Client: My target is a methylated-DNA-[protein]-cysteine S-methyltransferase DNA binding domain-containing protein from Chromatiaceae, possibly just one domain of it: MNYSQLPTPFGAIGIFWQDHQLIRVLLAPELATGPTLEQARARVAAPTWLSAEMEAYFTDPRHHFSCAIEPTGTVFQRRVWAMIAALPPGCPRTYGSLAEALDSSARAVGNACRANPVPLRIPCHRVIAARGLGGFAGDRSGRLIEIKRWLLDHEAMFSPEQPRQSETLEPLEPLEPRWPSEARVQQ

My starting design is a 64-residue minibinder: MSKEYREKELKEFEELLKSSGLSKKQQKYFLRNFRFLLRYSDDYTEEEFEVFKSWILKALDKLQ

Folding the sequences together gives this model.
């Protein structure tokens, strides 16, 4: 497993990857501790495909990430992540609306969002509370809240308007995962 | 980077925004991003600063 750091306009991000697959994304690697910190010490240069994906997104957030992922999680987590991965930039949805589409609760959806191993690629920043950005953790420094706001502002600038009176957004529909998904549920 | 260099870069970017076809809202957004870049410029190498600056300029061009 390889680790690279990439510069972005809001600071460096850390990326764990292997072959052509994203394994884990750290939006604020300076906050990493313990085993994650040790794994991050042996940096390698980011491969061209990875830096190209990030440059494309940060110059135009309408870029669709094409890099492969196989996020490990429960069946429910992976259903939440698949729905989030389908959210378009500049059109954030509430935890409650995702919960309704998944026949679940906003709390359960929020827990799945916090467990997202690959933010940006699975754009959990596009899920917000009914009022404000939500209860997403940034309690330590506000750093993650600052990044979430930055990403939302970036996307809003390239999608400046919601549909007007004559246009209606489609209701959210649950999606099956579009990547290989193998929940480790056996003993 | 020095305070004088940051002020020069900011002034040049403001002039670029004024000559752009961007709306006032778009100009405020790009100005905020450029100020953010300058705020953290001591954390970057000169090459990294130029990369971030180029990303902001490319994003600006896509909205013109």
């Amino acid at each position: 497993m390889n680790y690279s750091q990439l510069p972005t306009p809001f600071g460096a991000i850390g990326i764990f990857w292997q072959d052509h697959q994203l394994i884990r994304v750290l939006l604020a690697p300076e906050l990493a501790t313990g085993p994650t910190l040790e794994q991050a010490r042996a940096r390698v240069a980011a491969p061209t495909w990875l830096s190209a994906e990030m440059e494309a997104y940060f110059t135009d957030p309408r870029h669709h990430f094409s890099c492969a992922i196989e996020p490990t999680g429960t069946v429910f987590q992976r259903r939440v992540w698949a729905m989030i991965a389908a959210l378009p930039p500049g059109c954030p949805r509430t935890y409650g609306s995702l919960a309704e589409a998944l026949d679940s609760s906003a709390r359960a959806v929020g827990n799945a969002c916090r467990a997202n191993p690959v933010p940006l690629r699975i754009p959990c920043h596009r899920v917000i509370a009914a009022r404000g950005l939500g209860g997403f953790a940034g309690d330590r420094s506000g750093r993650l809240i600052e990044i979430k706001r930055w990403l939302l502002d970036h996307e809003a600038m390239f999608s400046p308007e919601q549909p007007r009176q004559s246009e209606t957004l489609e209701p959210l529909e649950p999606l099956e995962p579009r990547w290989p998904s193998e929940a480790r549920v056996q003993q | 980077m020095s305070k004088e260099y940051r002020e020069k870069e900011l002034k040049e970017f403001e002039e670029l925004l004024k000559s752009s076809g961007l709306s006032k809202k778009q100009q405020k957004y790009f100005l905020r991003n450029f100020r953010f870049l300058l705020r953290y410029s001591d954390d970057y190498t000169e090459e990294e600063f130029e990369v971030f600056k180029s990303w902001i300029l490319k994003a600006l061009d896509k909205l013109q």

How does it sit?

Consultant: Every structure and outcome here is computed, with no binding measurements behind it. On the binder's second helix, K25, Q26 and Y29 gather around target M157, R32 pairs with target D153, N33 meets target W150, and F36 lies against target F10 and E146. The third helix runs from target P7, T8 and P9 past T59 to F158.

Client: What does K62->F do?

Consultant: It is predicted to be deleterious. The lysine, late in the third helix, touches target D60 and F158, while the mutant has no reliable placement. An aromatic ring may be a poor neighbour for that aspartate.

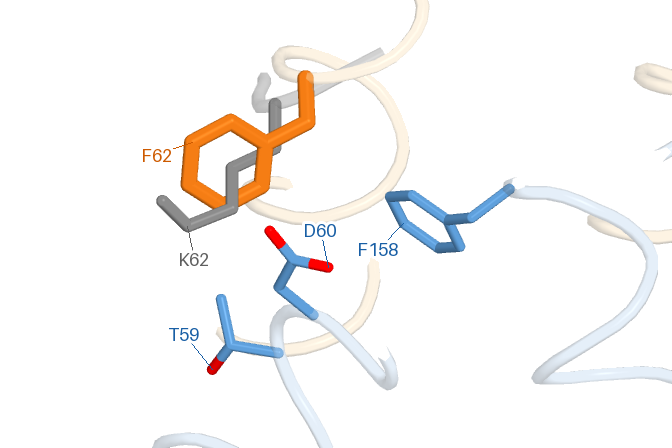
K62->F beside target T59, D60 and F158, with the old side chain gray, the new one orange and target residues blue. These views use one predicted model apiece and draw its polar contacts as dashes; the text goes by what most predictions agree on, which may be fewer bonds.

Client: And W55->H?

Consultant: That ranks lower than the incumbent, still the starting design. In the third helix, W55 covers target P9, E55 and F58. With histidine the docking becomes uncertain, perhaps because a small polar ring suits this largely nonpolar patch poorly.

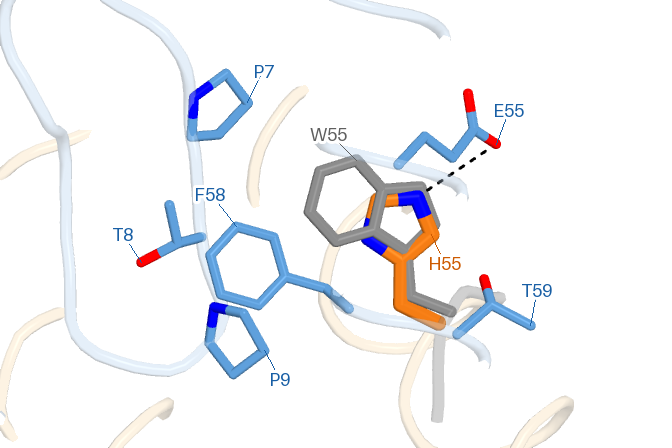
W55->H near target P9, E55 and F58.

Client: How about R32->W + A59->V + L63->N?

Consultant: The combination is predicted to be neutral and is not kept. W32 trades the salt bridge for packing against target R149, W150 and D153. V59 reaches target F158, while N63 loses target M157. Gains and losses may cancel.

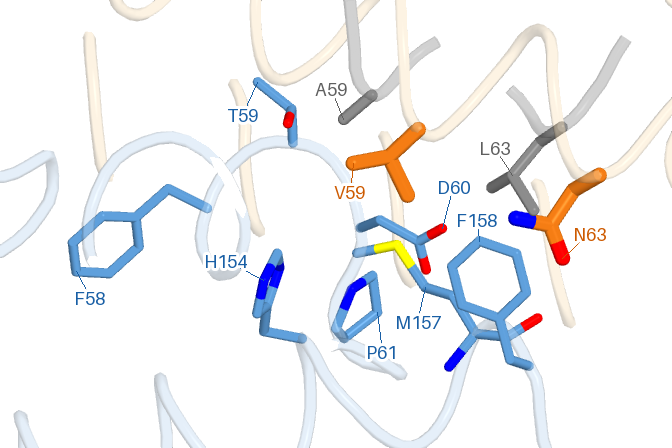
A59->V + L63->N near target T59, M157 and F158.

Client: What happens with Y29->W + R32->H + W55->R?

Consultant: Predicted binding is weaker. The mutant removes the hydroxyl-bearing tyrosine that bonds to target H154 and the arginine paired with target D153, and it puts a charge where W55 covers target P9 and F58. No dependable arrangement emerges, and no single change can be blamed.

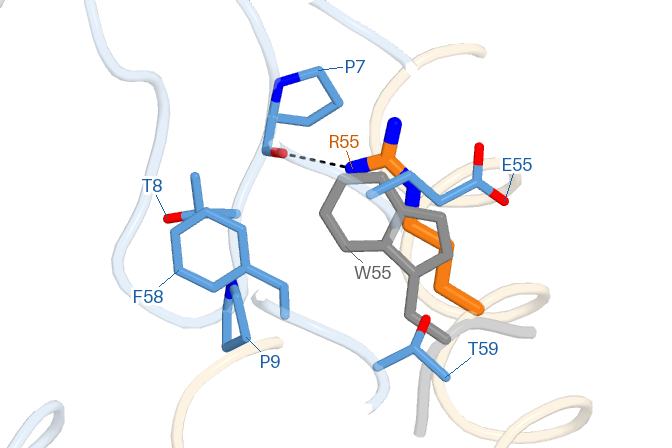
W55->R beside target P9, E55 and F58.

Client: And Q26->W alone?

Consultant: It is predicted to be tolerated, without displacing the incumbent. The tryptophan keeps glutamine's contact with target M157 and adds F158, but binder L63 loses its own hold on F158. Packing seems merely to be redistributed.

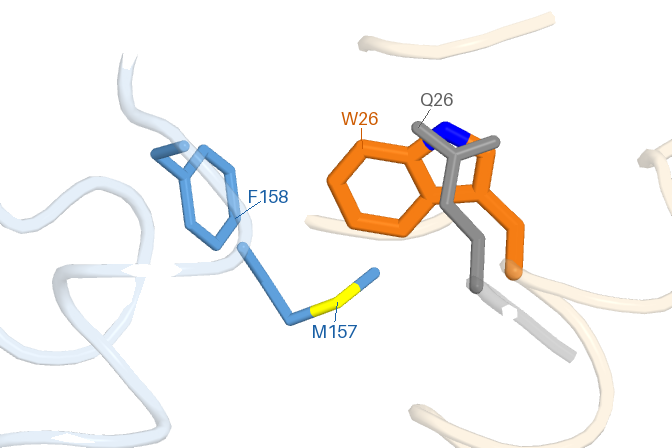
Q26->W next to target M157 and F158.

Client: What about K25->Y + Q26->W + Y29->V?

Consultant: This is predicted to be damaging. All three original residues touch target M157, and the mutant cannot be placed with confidence. Since W26 alone is tolerated, suspicion falls on the other changes. A short valine may fail to span target D153, H154 and M157 as tyrosine does.

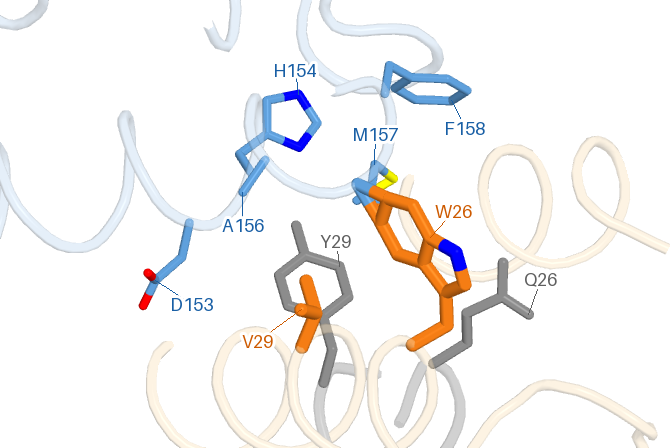
Q26->W + Y29->V near target D153, H154 and M157.

Client: How does A59->F fare?

Consultant: It ranks higher and becomes the incumbent. The third-helix alanine touches only target T59, whereas phenylalanine also reaches P61, H154, M157 and F158. Filling that space apparently outweighs losing the hydrogen bonds from binder Y29 and N33 to target H154 and W150.

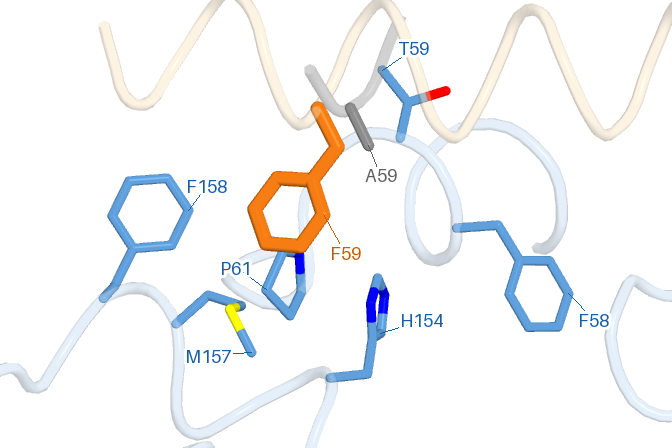
A59->F among target T59, P61, H154, M157 and F158.

Client: On that background, what does R32->L do?

Consultant: It is predicted to be deleterious. The arginine forms a salt bridge with target D153, despite the like charge of target R149 nearby, and leucine leaves the docking unresolved. Given the earlier neutral mutant containing W32, either charge pairing or broad packing may serve here, with leucine offering neither.

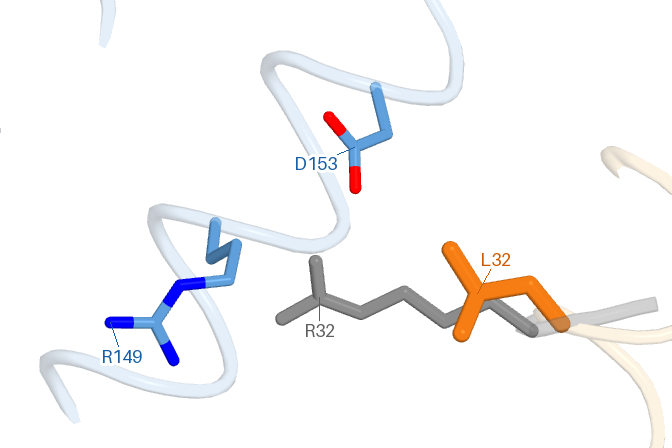
R32->L beside target R149 and D153.

Client: And Y29->F + F36->I + L63->F?

Consultant: That mutant ranks lower. F29 touches target H154 in place of D153, and F63 keeps leucine's partners, target M157 and F158. I36 retains target F10 but gives up E146 and W150. That lost coverage is a plausible cause, though it is not isolated.

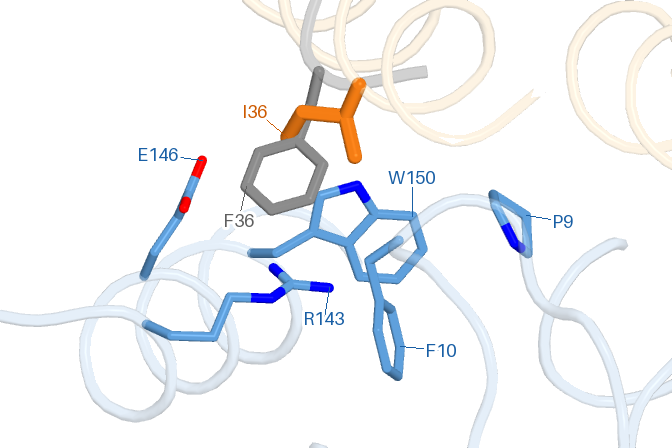
F36->I near target F10, E146 and W150.

Client: What of Y29->F + W55->M + K62->R?

Consultant: Predicted binding is far stronger, and all three changes carry forward. F29 lies against target H154 and M157. M55 sits along target P7, T8 and P9, where tryptophan leaned toward E55 and F58. Binder R62 hydrogen-bonds to target T59, replacing lysine's salt bridge with D60. Elsewhere, binder N33 regains its bond to target W150, and binder Y44 bonds to the backbone of target F10. The binder seems to resettle, with the credit belonging to the set.

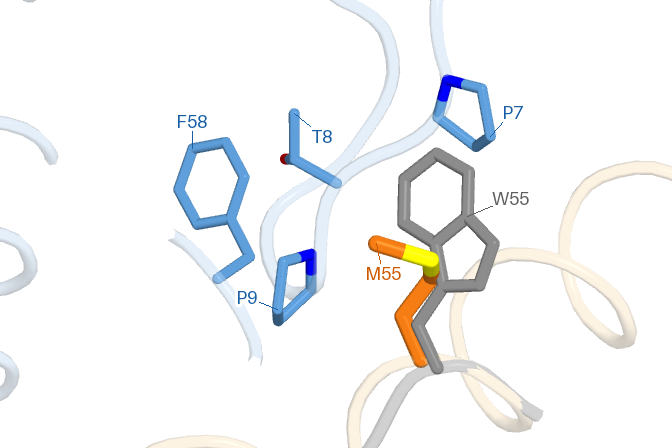
W55->M near target P7, T8, P9 and F58, with the old binder laid onto the new pose.

Client: What does N33->Q do?

Consultant: It is predicted to be advantageous and is kept. Glutamine still rests against target W150 but loses asparagine's hydrogen bond, while binder F59 picks up target M157. The longer side chain may let its neighbours settle, though the contacts do not clearly explain the gain.

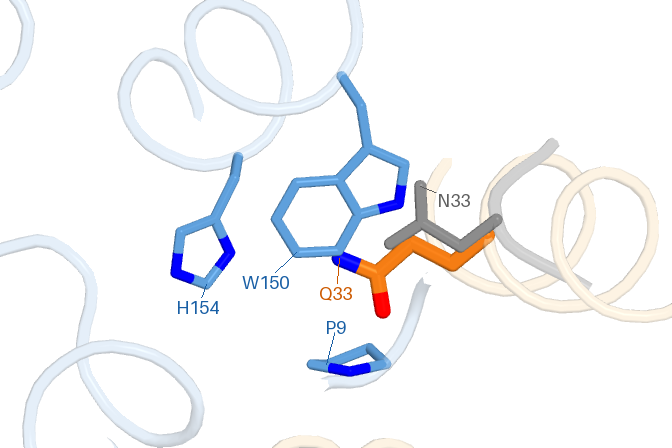
N33->Q beside target P9, W150 and H154.

Client: And M55->I?

Consultant: It ranks higher, giving a new incumbent. Isoleucine keeps target P7, T8 and P9 but drops F58, which methionine reaches in the preceding design, and binder F59 loses target M157. With only losses visible, the contacts leave this result unexplained.

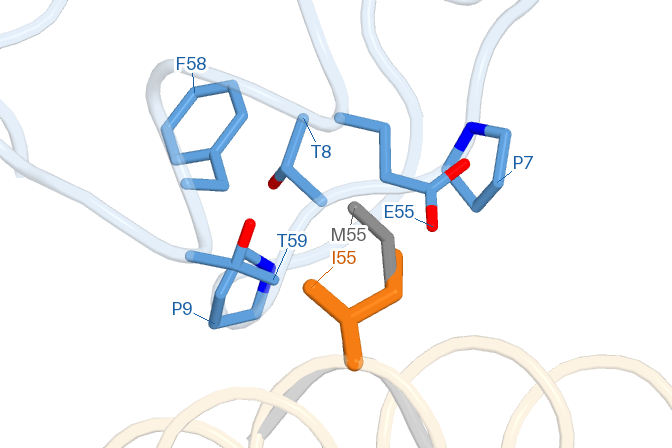
M55->I near target P7, T8, P9 and F58.

Client: How about R32->E + F36->Y + I56->V?

Consultant: Predicted binding is far weaker. No trustworthy pose remains, so I can only infer why. Glutamate would face the like charge of target D153, tyrosine adds a hydroxyl where F36 meets target F10, E146 and W150, and valine shortens a side chain resting on target P9. Their separate effects are unknown.

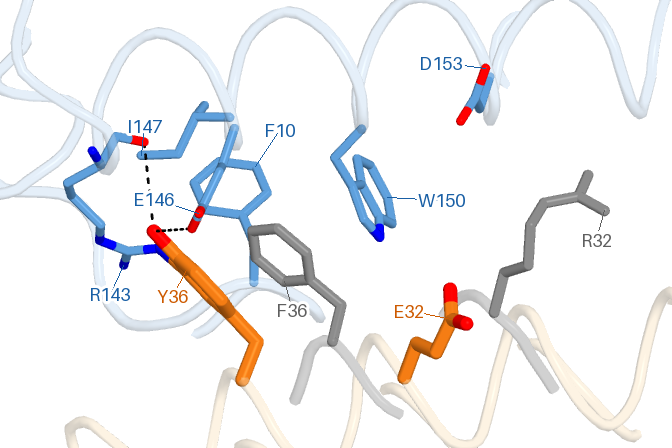
R32->E + F36->Y near target F10, E146, W150 and D153.

Client: What happens with F52->A + I55->M + L63->F?

Consultant: These third-helix changes are predicted to be beneficial together, and they are adopted. F52 covers target P7, G11 and A12, whereas alanine touches only T8, possibly making room for binder Y44 to reach P7. M55 spans target P9, E55 and F58, and F63 adds target M157 to leucine's F158. Binder L37 also gains a backbone-to-backbone hydrogen bond with target P9. Methionine's return suggests that the preference at binder position 55 depends on its surroundings.

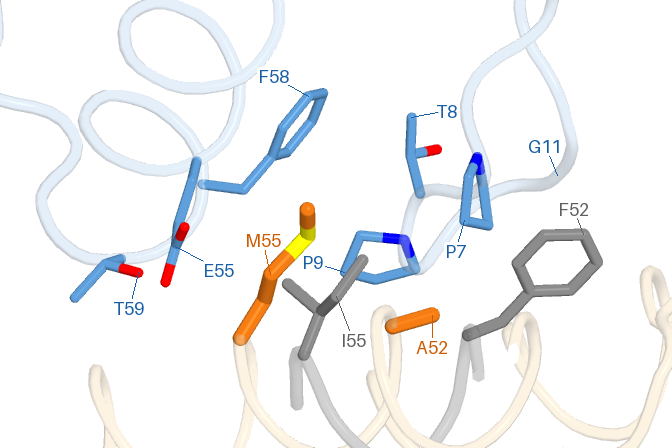
F52->A + I55->M near target P7, T8, P9 and F58.

Client: And L37->F?

Consultant: It is predicted to be neutral, so the incumbent stays. Either second-helix side chain rests on target P9. The mutant loses the backbone bond there and the bond from binder Q33 to target H154, while binder R62 gains one to the backbone of target T59. The extra bulk brings no evident benefit.

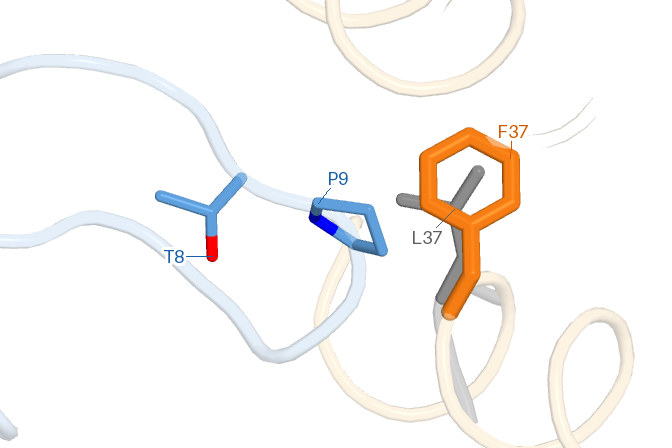
L37->F beside target T8 and P9.

Client: Which design comes out best overall?

Consultant: The one carrying Y29->F + N33->Q + F52->A + W55->M + A59->F + K62->R + L63->F. It ranks far higher than the start, with a confidently predicted interface: MSKEYREKELKEFEELLKSSGLSKKQQKFFLRQFRFLLRYSDDYTEEEFEVAKSMILKFLDRFQ

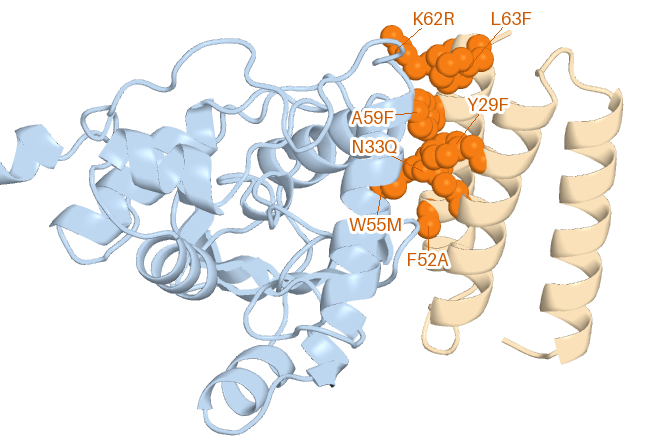
The whole final complex, with the target pale blue, the binder pale orange and side chains that differ from the start as orange spheres.

Client: So what does this target want from a binder?

Consultant: The predictions favor aromatic packing around target H154, M157 and F158, supplied by binder F29, F59 and F63, with F59 alone supported by a single change. Around target P7 to A12, they favor nonpolar binder residues at 37, 55 and 56, with a small residue at 52 and the loop residue Y44 bonding to the target's backbone.

Near target W150, they prefer glutamine to asparagine at binder 33 and retain phenylalanine at 36. Positive binder residues complement the target's acids: R39 meets E146, K58 meets E55, and R62 meets D60. Binder R32 also looks worth keeping, although its salt bridge is absent from the final model.

The predictions disfavor leucine at binder 32, histidine at 55 and phenylalanine at 62. More tentatively, because the evidence comes from combined changes, they argue against an acid at 32, a charge at 55, and replacing the rings at 29 or 36 with short branched side chains.